# Reading a minibinder's interface with an ArsR-type domain

Target, an HTH arsR-type domain-containing protein from unclassified Elusimicrobiota: MQYERIFKALSDKTRLRILYVLLKAGKALCICEIMDALQLAHYNISRHMKDLKVTGLVNEKRVGKFIFYALDDSGNRFIKDIIKAVDSIPGNDFRDDMGRLKKRLSLREDNKCVIGILKNGISK

Starting binder, 68 residues: QESPEEELFRLFNELYGYIQSEADAEKFREAFARLKEVVEELGDEEAREILEDLWEFAKDIFGIEDEQ

In silico complex, binder last:
Amino acid sequence: MQYERIFKALSDKTRLRILYVLLKAGKALCICEIMDALQLAHYNISRHMKDLKVTGLVNEKRVGKFIFYALDDSGNRFIKDIIKAVDSIPGNDFRDDMGRLKKRLSLREDNKCVIGILKNGISK
Amino acid sequence: QESPEEELFRLFNELYGYIQSEADAEKFREAFARLKEVVEELGDEEAREILEDLWEFAKDIFGIEDEQ
């Protein structure tokens, strides 16, 4: 394992925002929910997600037309300790992301993501 | 005037939107062809990889045959 790659992945604010929302949601999120929570375009999220997957911090799973991401803390103490560190970040830093996520999750039907990309104003 | 980088971001959103709506494989193909040109123009290897992954995902959704 290349530990410096994990720390390098964490040194980006957008990747921290992604990890934080995945952690606090406590469940897998589809990419459009992450896009909506962070107000970022598909390409932004996809780029960062590739980096996070390579480190083993997140897993990807396809379910029908949805791609889901979840934290992967299985079996690796170092990863678990990293996740604990992210959990310790004060909630104020991610208040807007979590607010948008909560609103977006309220739109799920049968615990499925039913709304795709927002029409408005997604910026990088 | 939209820069190539701005067009790349917009087209990725459009492609994913077409997958999510499961509507109009023809529009998906048109946007995919254009985005492929933009990615080649920019020389963005990471974008090419993401586009390839998106294509594989879309094939299952739209029932596109895996022809070479």
């Amino acid at each position: 394992m290349q530990y410096e790659r994990i720390f390098k992945a964490l040194s980006d604010k957008t990747r921290l925002r992604i990890l934080y929302v995945l952690l606090k949601a406590g469940k897998a999120l589809c990419i459009c929910e992450i896009m909506d929570a962070l107000q970022l375009a598909h390409y932004n999220i996809s780029r960062h997600m590739k980096d996070l997957k390579v480190t083993g911090l997140v897993n990807e799973k396809r379910v029908g037309k949805f791609i889901f991401y979840a934290l992967d803390d299985s079996g690796n103490r170092f990863i678990k300790d990293i996740i604990k560190a992210v959990d310790s970040i004060p909630g104020n830093d991610f208040r807007d992301d979590m607010g948008r996520l909560k609103k977006r999750l309220s739109l799920r039907e049968d615990n499925k993501c039913v709304i795709g990309i927002l029409k408005n104003g997604i910026s990088k | 005037q939209e820069s190539p980088e701005e067009e790349l971001f917009r087209l990725f959103n459009e492609l994913y939107g077409y997958i999510q709506s499961e509507a109009d494989a023809e529009k998906f193909r048109e946007a995919f062809a254009r985005l492929k040109e933009v990615v080649e123009e920019l020389g963005d290897e990471e974008a090419r990889e993401i586009l390839e992954d998106l294509w594989e995902f879309a094939k299952d959704i739209f029932g596109i045959e895996d022809e070479q």

The target site combines a helical surface, including Ile31, Cys32, His42, Tyr43, Arg47 and Lys50, with a strand-and-loop stretch from Arg62 to Ile67 and a loop around Ile117. The binder meets it mainly through helices 1 and 3.

All structures and outcomes here come from computation, not experiment. Each trial edits the binder and is compared with the reference, the best design so far.

## Target Tyr43 and its surroundings

Q: Binder Phe12 and Ala47 both rest against target Tyr43. What does Phe12→Gln/Ala47→Met do?

A: Predicted binding is much weaker, and the variant finds no reliable placement. A polar side chain replaces a ring while a long one replaces a methyl, and either could spoil the fit around Tyr43.

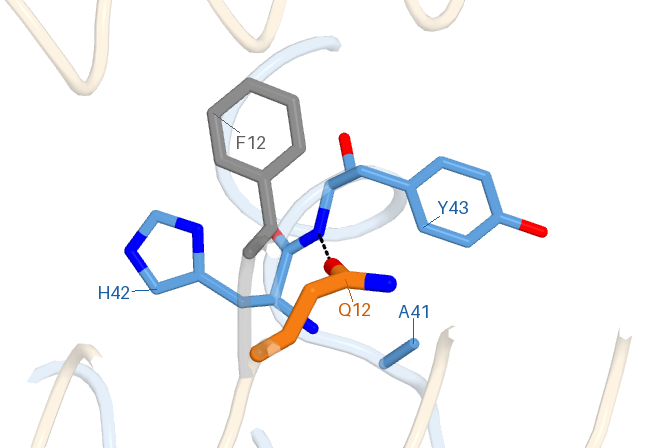
Phe12→Gln near target Ala41, His42 and Tyr43, with the old side chain gray, the new one orange and the target blue. Dashes in these pictures mark polar contacts in a single prediction; a bond that most other predictions lack is treated as absent in the text.

Q: Binder Glu22 touches target Lys65, Ala47 meets Tyr43, and Leu54 grazes His42. How does Glu22→Asp/Ala47→Ser/Leu54→Asp fare?

A: It is predicted to be very harmful, leaving the binding mode uncertain. Charge at position 54 may disturb the binder's own packing, though the other edits could contribute.

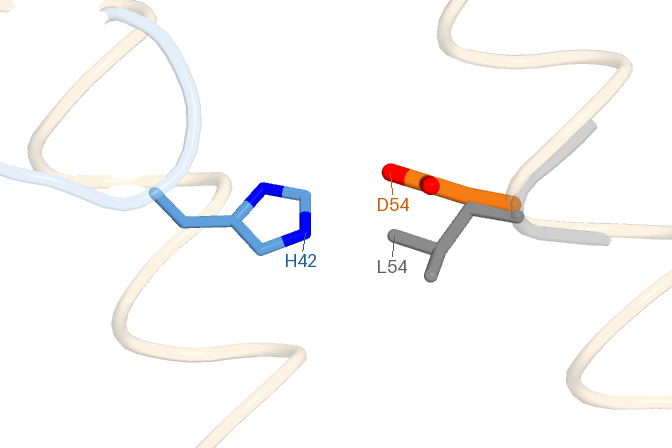
Leu54→Asp near target His42, with the variant laid onto the earlier pose.

Q: Binder Tyr16 covers target Ile31, Cys32, His42 and Ile117, and Glu22 touches Lys65. What follows from Tyr16→Trp/Glu22→Asp?

A: Predicted affinity is lower. Trp16 reaches target Met35 but leaves Ile31 and Ile117, and Asp22 has no lasting partner. Binder Gln20 and Asp44 each lose a hydrogen bond, so the larger ring may shift the binder.

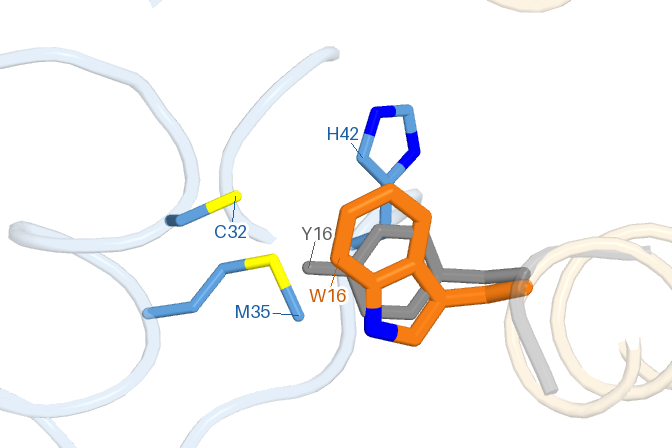
Tyr16→Trp near target Cys32, Met35 and His42, with the old binder laid onto the new pose.

Q: Binder Asn13 hydrogen-bonds to the backbone of target His42, and Ile19 brushes Lys65. What about Asn13→Arg/Ile19→Met?

A: The pair is predicted to destabilize the complex greatly, and no dependable pose emerges. Arginine is probably too long to reproduce asparagine's close backbone bond, but its effect is not isolated.

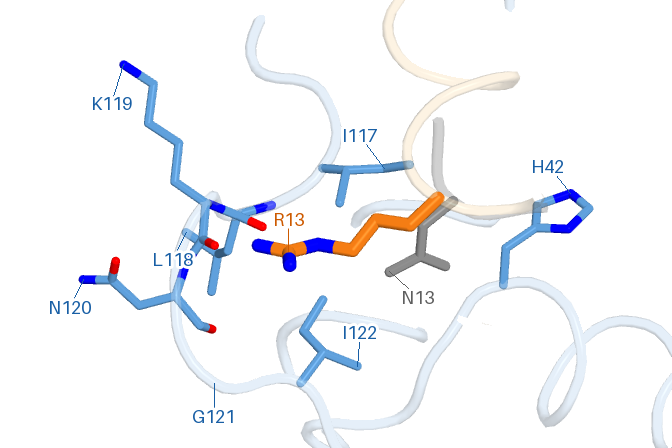
Asn13→Arg near target His42 and Ile117 to Ile122, with the variant laid onto the earlier pose.

## The Arg62–Ile67 stretch and binder helix 1

Q: Binder Ile19 brushes target Lys65, while Phe57 lies across Arg62, Lys65, Phe66 and Ile67. What does Ile19→Gln/Phe57→Gly do?

A: The variant is predicted to bind far more weakly. Gln19 makes no persistent contact, Gly57 only skims target Arg62, and binder Asp60 loses its salt bridge to that arginine. Glycine likely leaves a gap and loosens the helix.

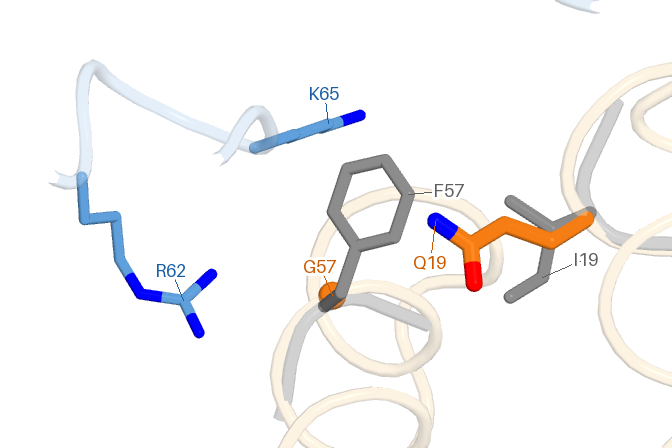
Phe57→Gly/Ile19→Gln near target Arg62 and Lys65, with the old binder laid onto the new pose.

Q: Binder Tyr16 sits on the target's Ile31 patch, and Glu22 beside its Lys65. How does Tyr16→Phe/Glu22→Gln compare?

A: Predicted affinity is much lower, with no trustworthy pose. The edits remove only a hydroxyl and a charge. Losing attraction to Lys65 may matter, but the contacts do not explain so large an effect.

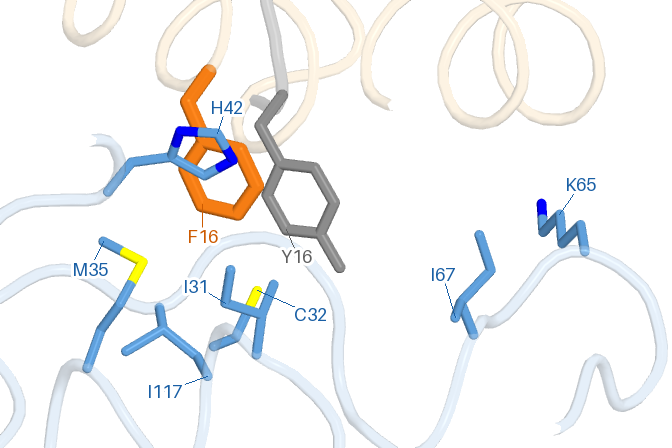
Tyr16→Phe among target Ile31, Cys32, His42 and Ile117.

Q: Binder Phe9 touches target Ala41, Tyr43 and Asn44, and Phe57 spans the Arg62–Ile67 stretch. What happens with Phe9→Ser/Phe57→Glu?

A: Predicted binding is weaker. Ser9 hardly reaches the target, and Glu57 retains only Ile67. Binder Glu5 gains a salt bridge to target Arg47, but binder Gln20 loses its hydrogen bonds to Lys65. New contacts apparently fail to repay what goes with the rings.

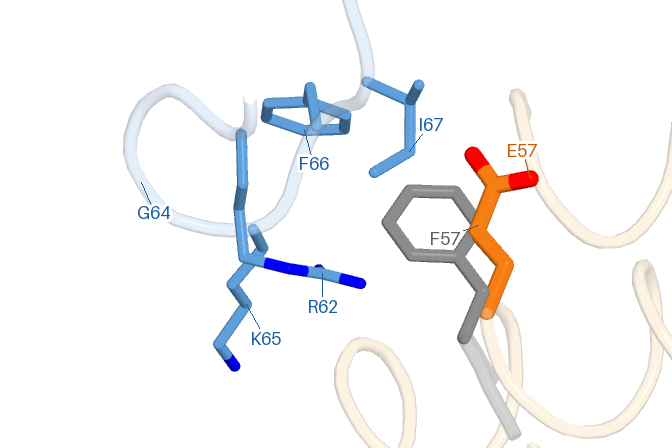
Phe57→Glu beside target Arg62, Lys65, Phe66 and Ile67.

Q: Binder Asn13 bonds to the backbone of target His42, and Gly17 lies just within reach of Ile117. What does Asn13→Asp/Gly17→Met bring?

A: It is predicted to be helpful and becomes the reference. Asp13 keeps the bond and adds contact with target Ala41, while Met17 still only grazes Ile117. Aspartate may accept the backbone hydrogen bond better, or replacing glycine may steady helix 1.

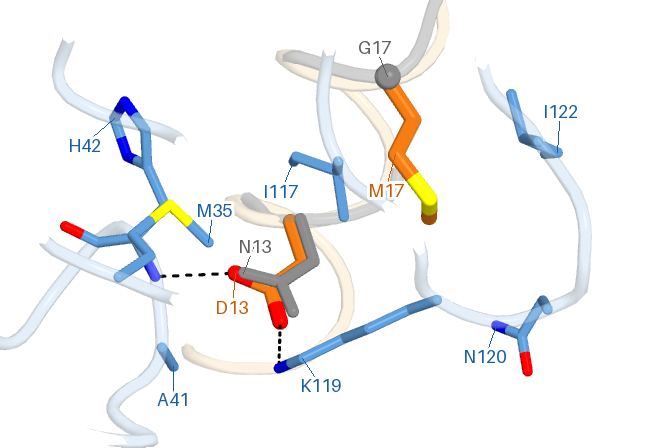
Asn13→Asp/Gly17→Met near target Ala41, His42 and Ile117.

Q: Binder Glu46 touches target Arg47 but lies near the like-charged Asp51. Binder Phe57 covers the target's Arg62–Ile67 stretch, and Ile61 meets its Lys65. How does Glu46→Asp/Phe57→His/Ile61→Val fare?

A: This variant is predicted to bind more tightly, and all three edits carry forward. Asp46 forms a salt bridge with target Lys50. His57 keeps most of the ring contacts and hydrogen-bonds to the backbone of target Gly64. Val61 stays on Lys65, joined by binder Ile19 and Gln20. Better polar pairing plausibly helps, though no edit can take sole credit.

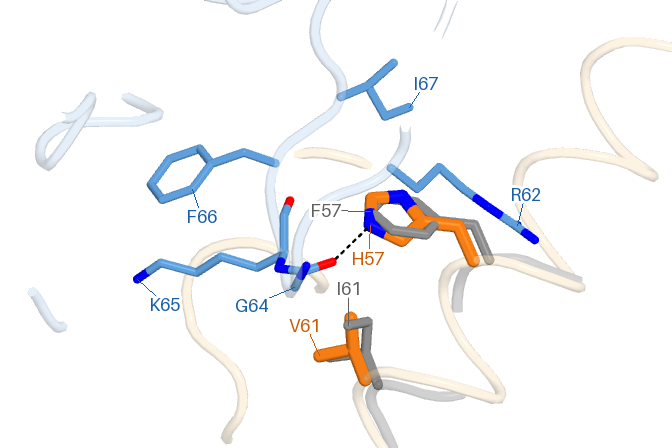
Phe57→His/Ile61→Val against target Arg62, Gly64, Lys65 and Ile67.

## The target helix from His42 to Lys50

Q: Binder Ala47 abuts target Tyr43, and Ile50 lies against Tyr43, Ser46 and Arg47. What does Ala47→Phe/Ile50→Leu do?

A: Predicted binding is far weaker, and the pose becomes uncertain. A ring may not fit where alanine sits so close, and leucine's different branching could add strain.

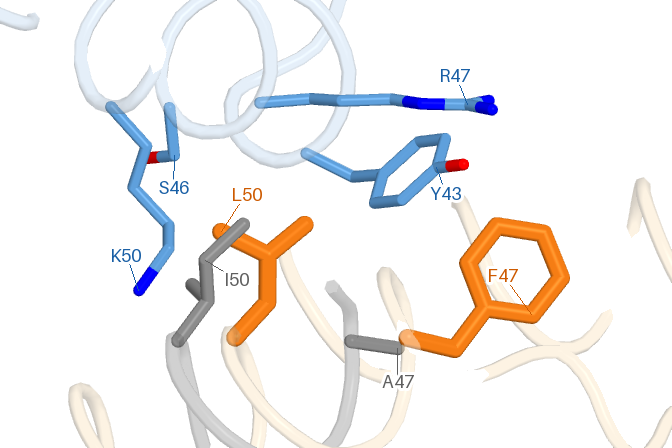
Ile50→Leu/Ala47→Phe near target Tyr43, Ser46, Arg47 and Lys50.

Q: Binder Phe12 leans on target Tyr43, Asp44 hydrogen-bonds to it, and Asp60 pairs with Arg62. What comes of Phe12→Met/Asp44→Glu/Asp60→Glu?

A: The set is predicted to be harmful. Met12 still meets Tyr43, but both longer acids lose their bonds, and binder Glu22 loses a salt bridge to target Lys65. Binder Tyr16 gains contact with target Ile67, yet the altered grip on Tyr43 may outweigh that.

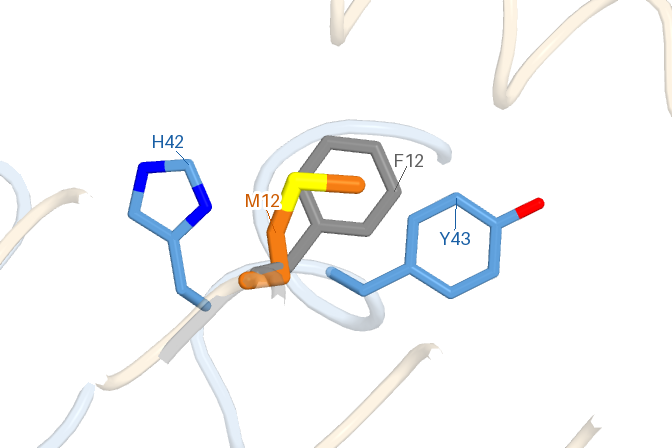
Phe12→Met beside target His42 and Tyr43.

Q: Binder Ala47 and Ile50 flank target Tyr43, with Ile50 also reaching Ser46 and Arg47. How about Ala47→Gly/Ile50→Glu?

A: Predicted affinity is sharply lower. Gly47's backbone hydrogen-bonds to target Tyr43, and Glu50 touches that ring and bonds to Ser46. However, binder Tyr16, Ile19 and Gln20 all lose contacts. The new bonds seem a poor substitute for snug nonpolar packing.

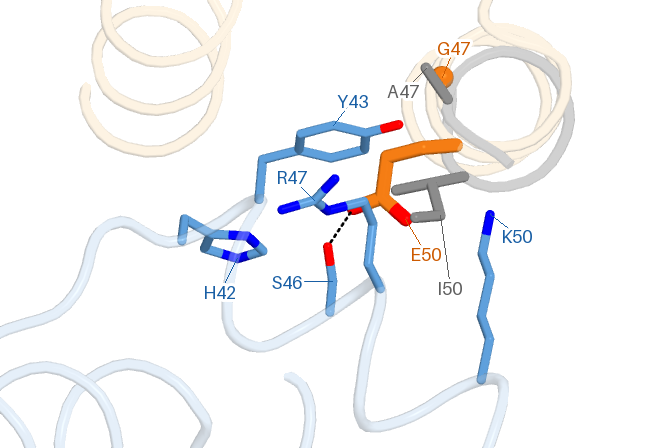
Ile50→Glu/Ala47→Gly near target Tyr43, Ser46 and Arg47.

## The Ile31–His42 patch and the rim

Q: Binder Glu14 has no regular target partner, while Tyr16 covers target Ile31, Cys32, His42 and Ile117. What does Glu14→Leu/Tyr16→Leu do?

A: It is predicted to stabilize the complex and becomes the reference. Leu14 stays off the target, and Leu16 keeps those partners except Ile117. Binder Phe12 gains packing and a backbone hydrogen bond with target His42, although binder Gln20 and Glu22 lose some hold on Lys65. The smaller leucine may let helix 1 settle closer, but Leu14 could help indirectly.

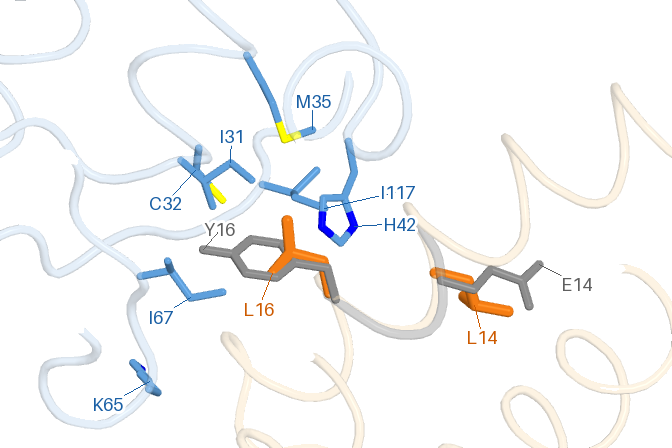
Tyr16→Leu/Glu14→Leu near target Ile31, Cys32, His42 and Ile117.

Q: Binder Phe12 now engages target His42 and Tyr43, and Leu16 contacts Ile31, Cys32 and His42. What follows from Phe12→Leu/Leu16→Arg?

A: The pair is predicted to be severely harmful, with no credible placement on the target. Arginine likely brings charge into a largely nonpolar patch, while leucine offers less surface than the ring.

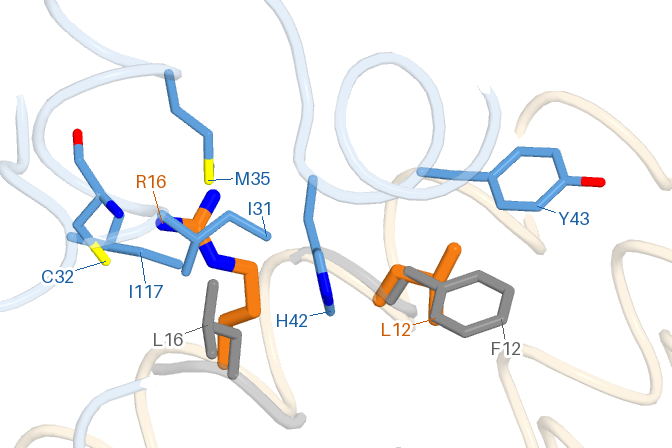
Leu16→Arg/Phe12→Leu near target Ile31, Cys32, His42 and Tyr43, with the variant laid onto the earlier pose.

Q: The backbone of binder Glu56 hydrogen-bonds to target Arg62, and Asp60 forms a salt bridge with it. How does Glu56→Arg/Asp60→Glu fare?

A: Predicted binding is essentially unchanged, and the reference stays. Arg56 puts like charge near Arg62 and Glu60 has no steady partner, suggesting that these rim pairings contribute little.

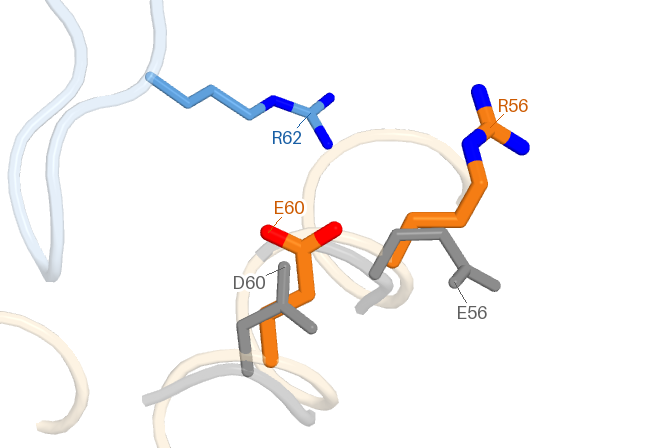
Glu56→Arg/Asp60→Glu beside target Arg62.

Q: Binder Phe12 meets target His42 and Tyr43, Ile19 touches Lys65, and Asp44 bonds to Tyr43. What about Phe12→Met/Ile19→Asp/Asp44→Asn?

A: The variant is predicted to bind much more weakly, and its pose is unresolved. As in the earlier Met12 variant, both sides of target Tyr43 are altered. Asp19 may add a cost by replacing a nonpolar contact with a poor helix former.

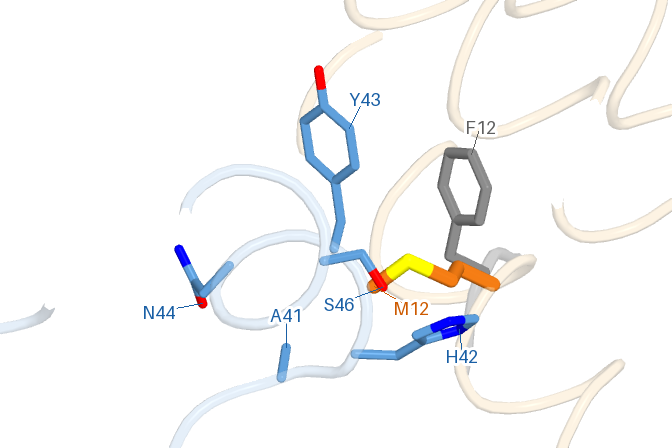
Phe12→Met near target His42 and Tyr43, with the variant laid onto the earlier pose.

Q: Binder Asp13 contacts target Ala41 and His42, Asp44 bonds to Tyr43, and Val61 touches Lys65. What does Asp13→Phe/Asp44→Thr/Val61→Trp do?

A: It is predicted to destabilize the complex heavily, and no convincing pose remains. Phenylalanine cannot make the side-chain bond to His42's backbone, threonine may fall short of Tyr43, and tryptophan may crowd Lys65.

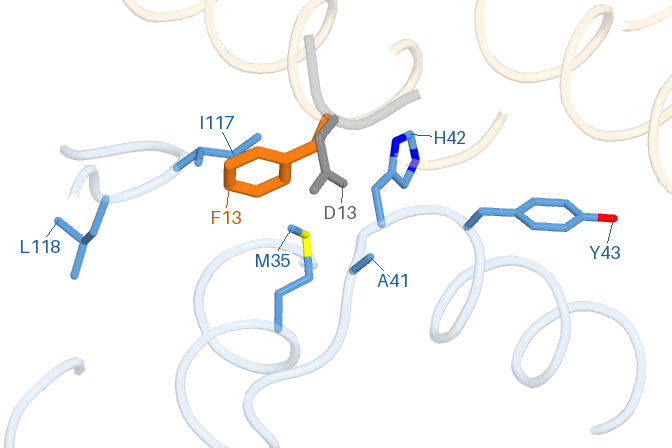
Asp13→Phe near target Ala41, His42 and Tyr43, with the variant laid onto the earlier pose.

Q: Binder Phe9 touches target Ala41, Tyr43 and Asn44, and Asp60 pairs with Arg62. What happens with Phe9→Lys/Asp60→Glu?

A: The pair is predicted to be harmless but no improvement, so the reference stands. Lys9 keeps contact with Tyr43 and Glu60 keeps the salt bridge, though binder Ala47 loses its backbone bond to Tyr43. Lysine's long carbon chain may partly stand in for the ring.

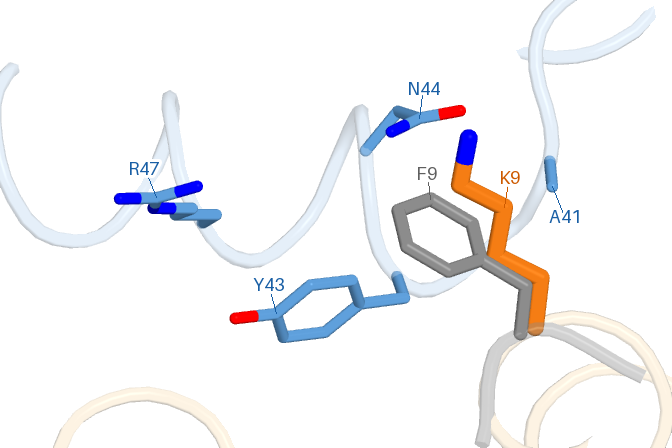
Phe9→Lys near target Ala41, Tyr43, Asn44 and Arg47.

## The whole interface

The best design overall: QESPEEELFRLFDLLLMYIQSEADAEKFREAFARLKEVVEELGDEDAREILEDLWEHAKDVFGIEDEQ

It carries Asn13→Asp/Glu14→Leu/Tyr16→Leu/Gly17→Met/Glu46→Asp/Phe57→His/Ile61→Val. Its predicted binding is much stronger than the starting binder's, and its interface is modelled with confidence.

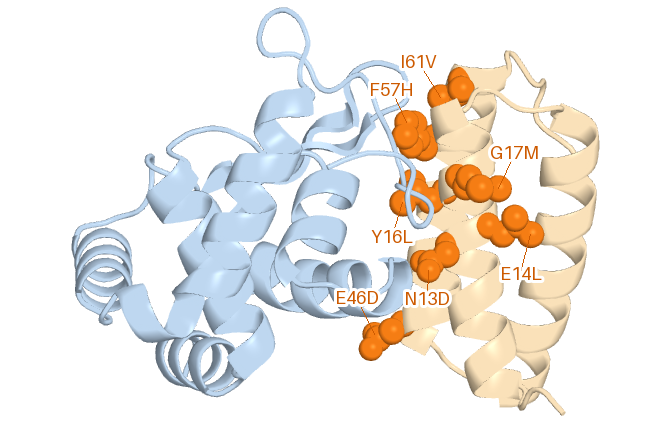
The final complex, with the target pale blue, the binder pale orange and side chains that differ from the start as orange spheres.

Because edits always come in groups, preferences at single positions remain inferences. The predictions favor enclosing target Tyr43 with binder Phe12, a small Ala47, a branched nonpolar Ile50 and a hydrogen-bonding Asp44. Every trial that alters one of these fares worse.

Beside target His42, they favor a short hydrogen-bond acceptor such as aspartate at binder position 13 and a compact nonpolar leucine at 16. Along the target's Arg62–Ile67 stretch, they favor a ring at binder position 57, with histidine adding a bond to Gly64, and keeping Ile19, Gln20, Glu22 and Val61 around Lys65. Acidic binder residues at 46 and 49 complement target Lys50, while binder positions 9, 56 and 60 appear more forgiving.

The predictions argue against bulk at binder positions 13 and 47, charge at 16 and 50, and giving up the ring at 12 or 57.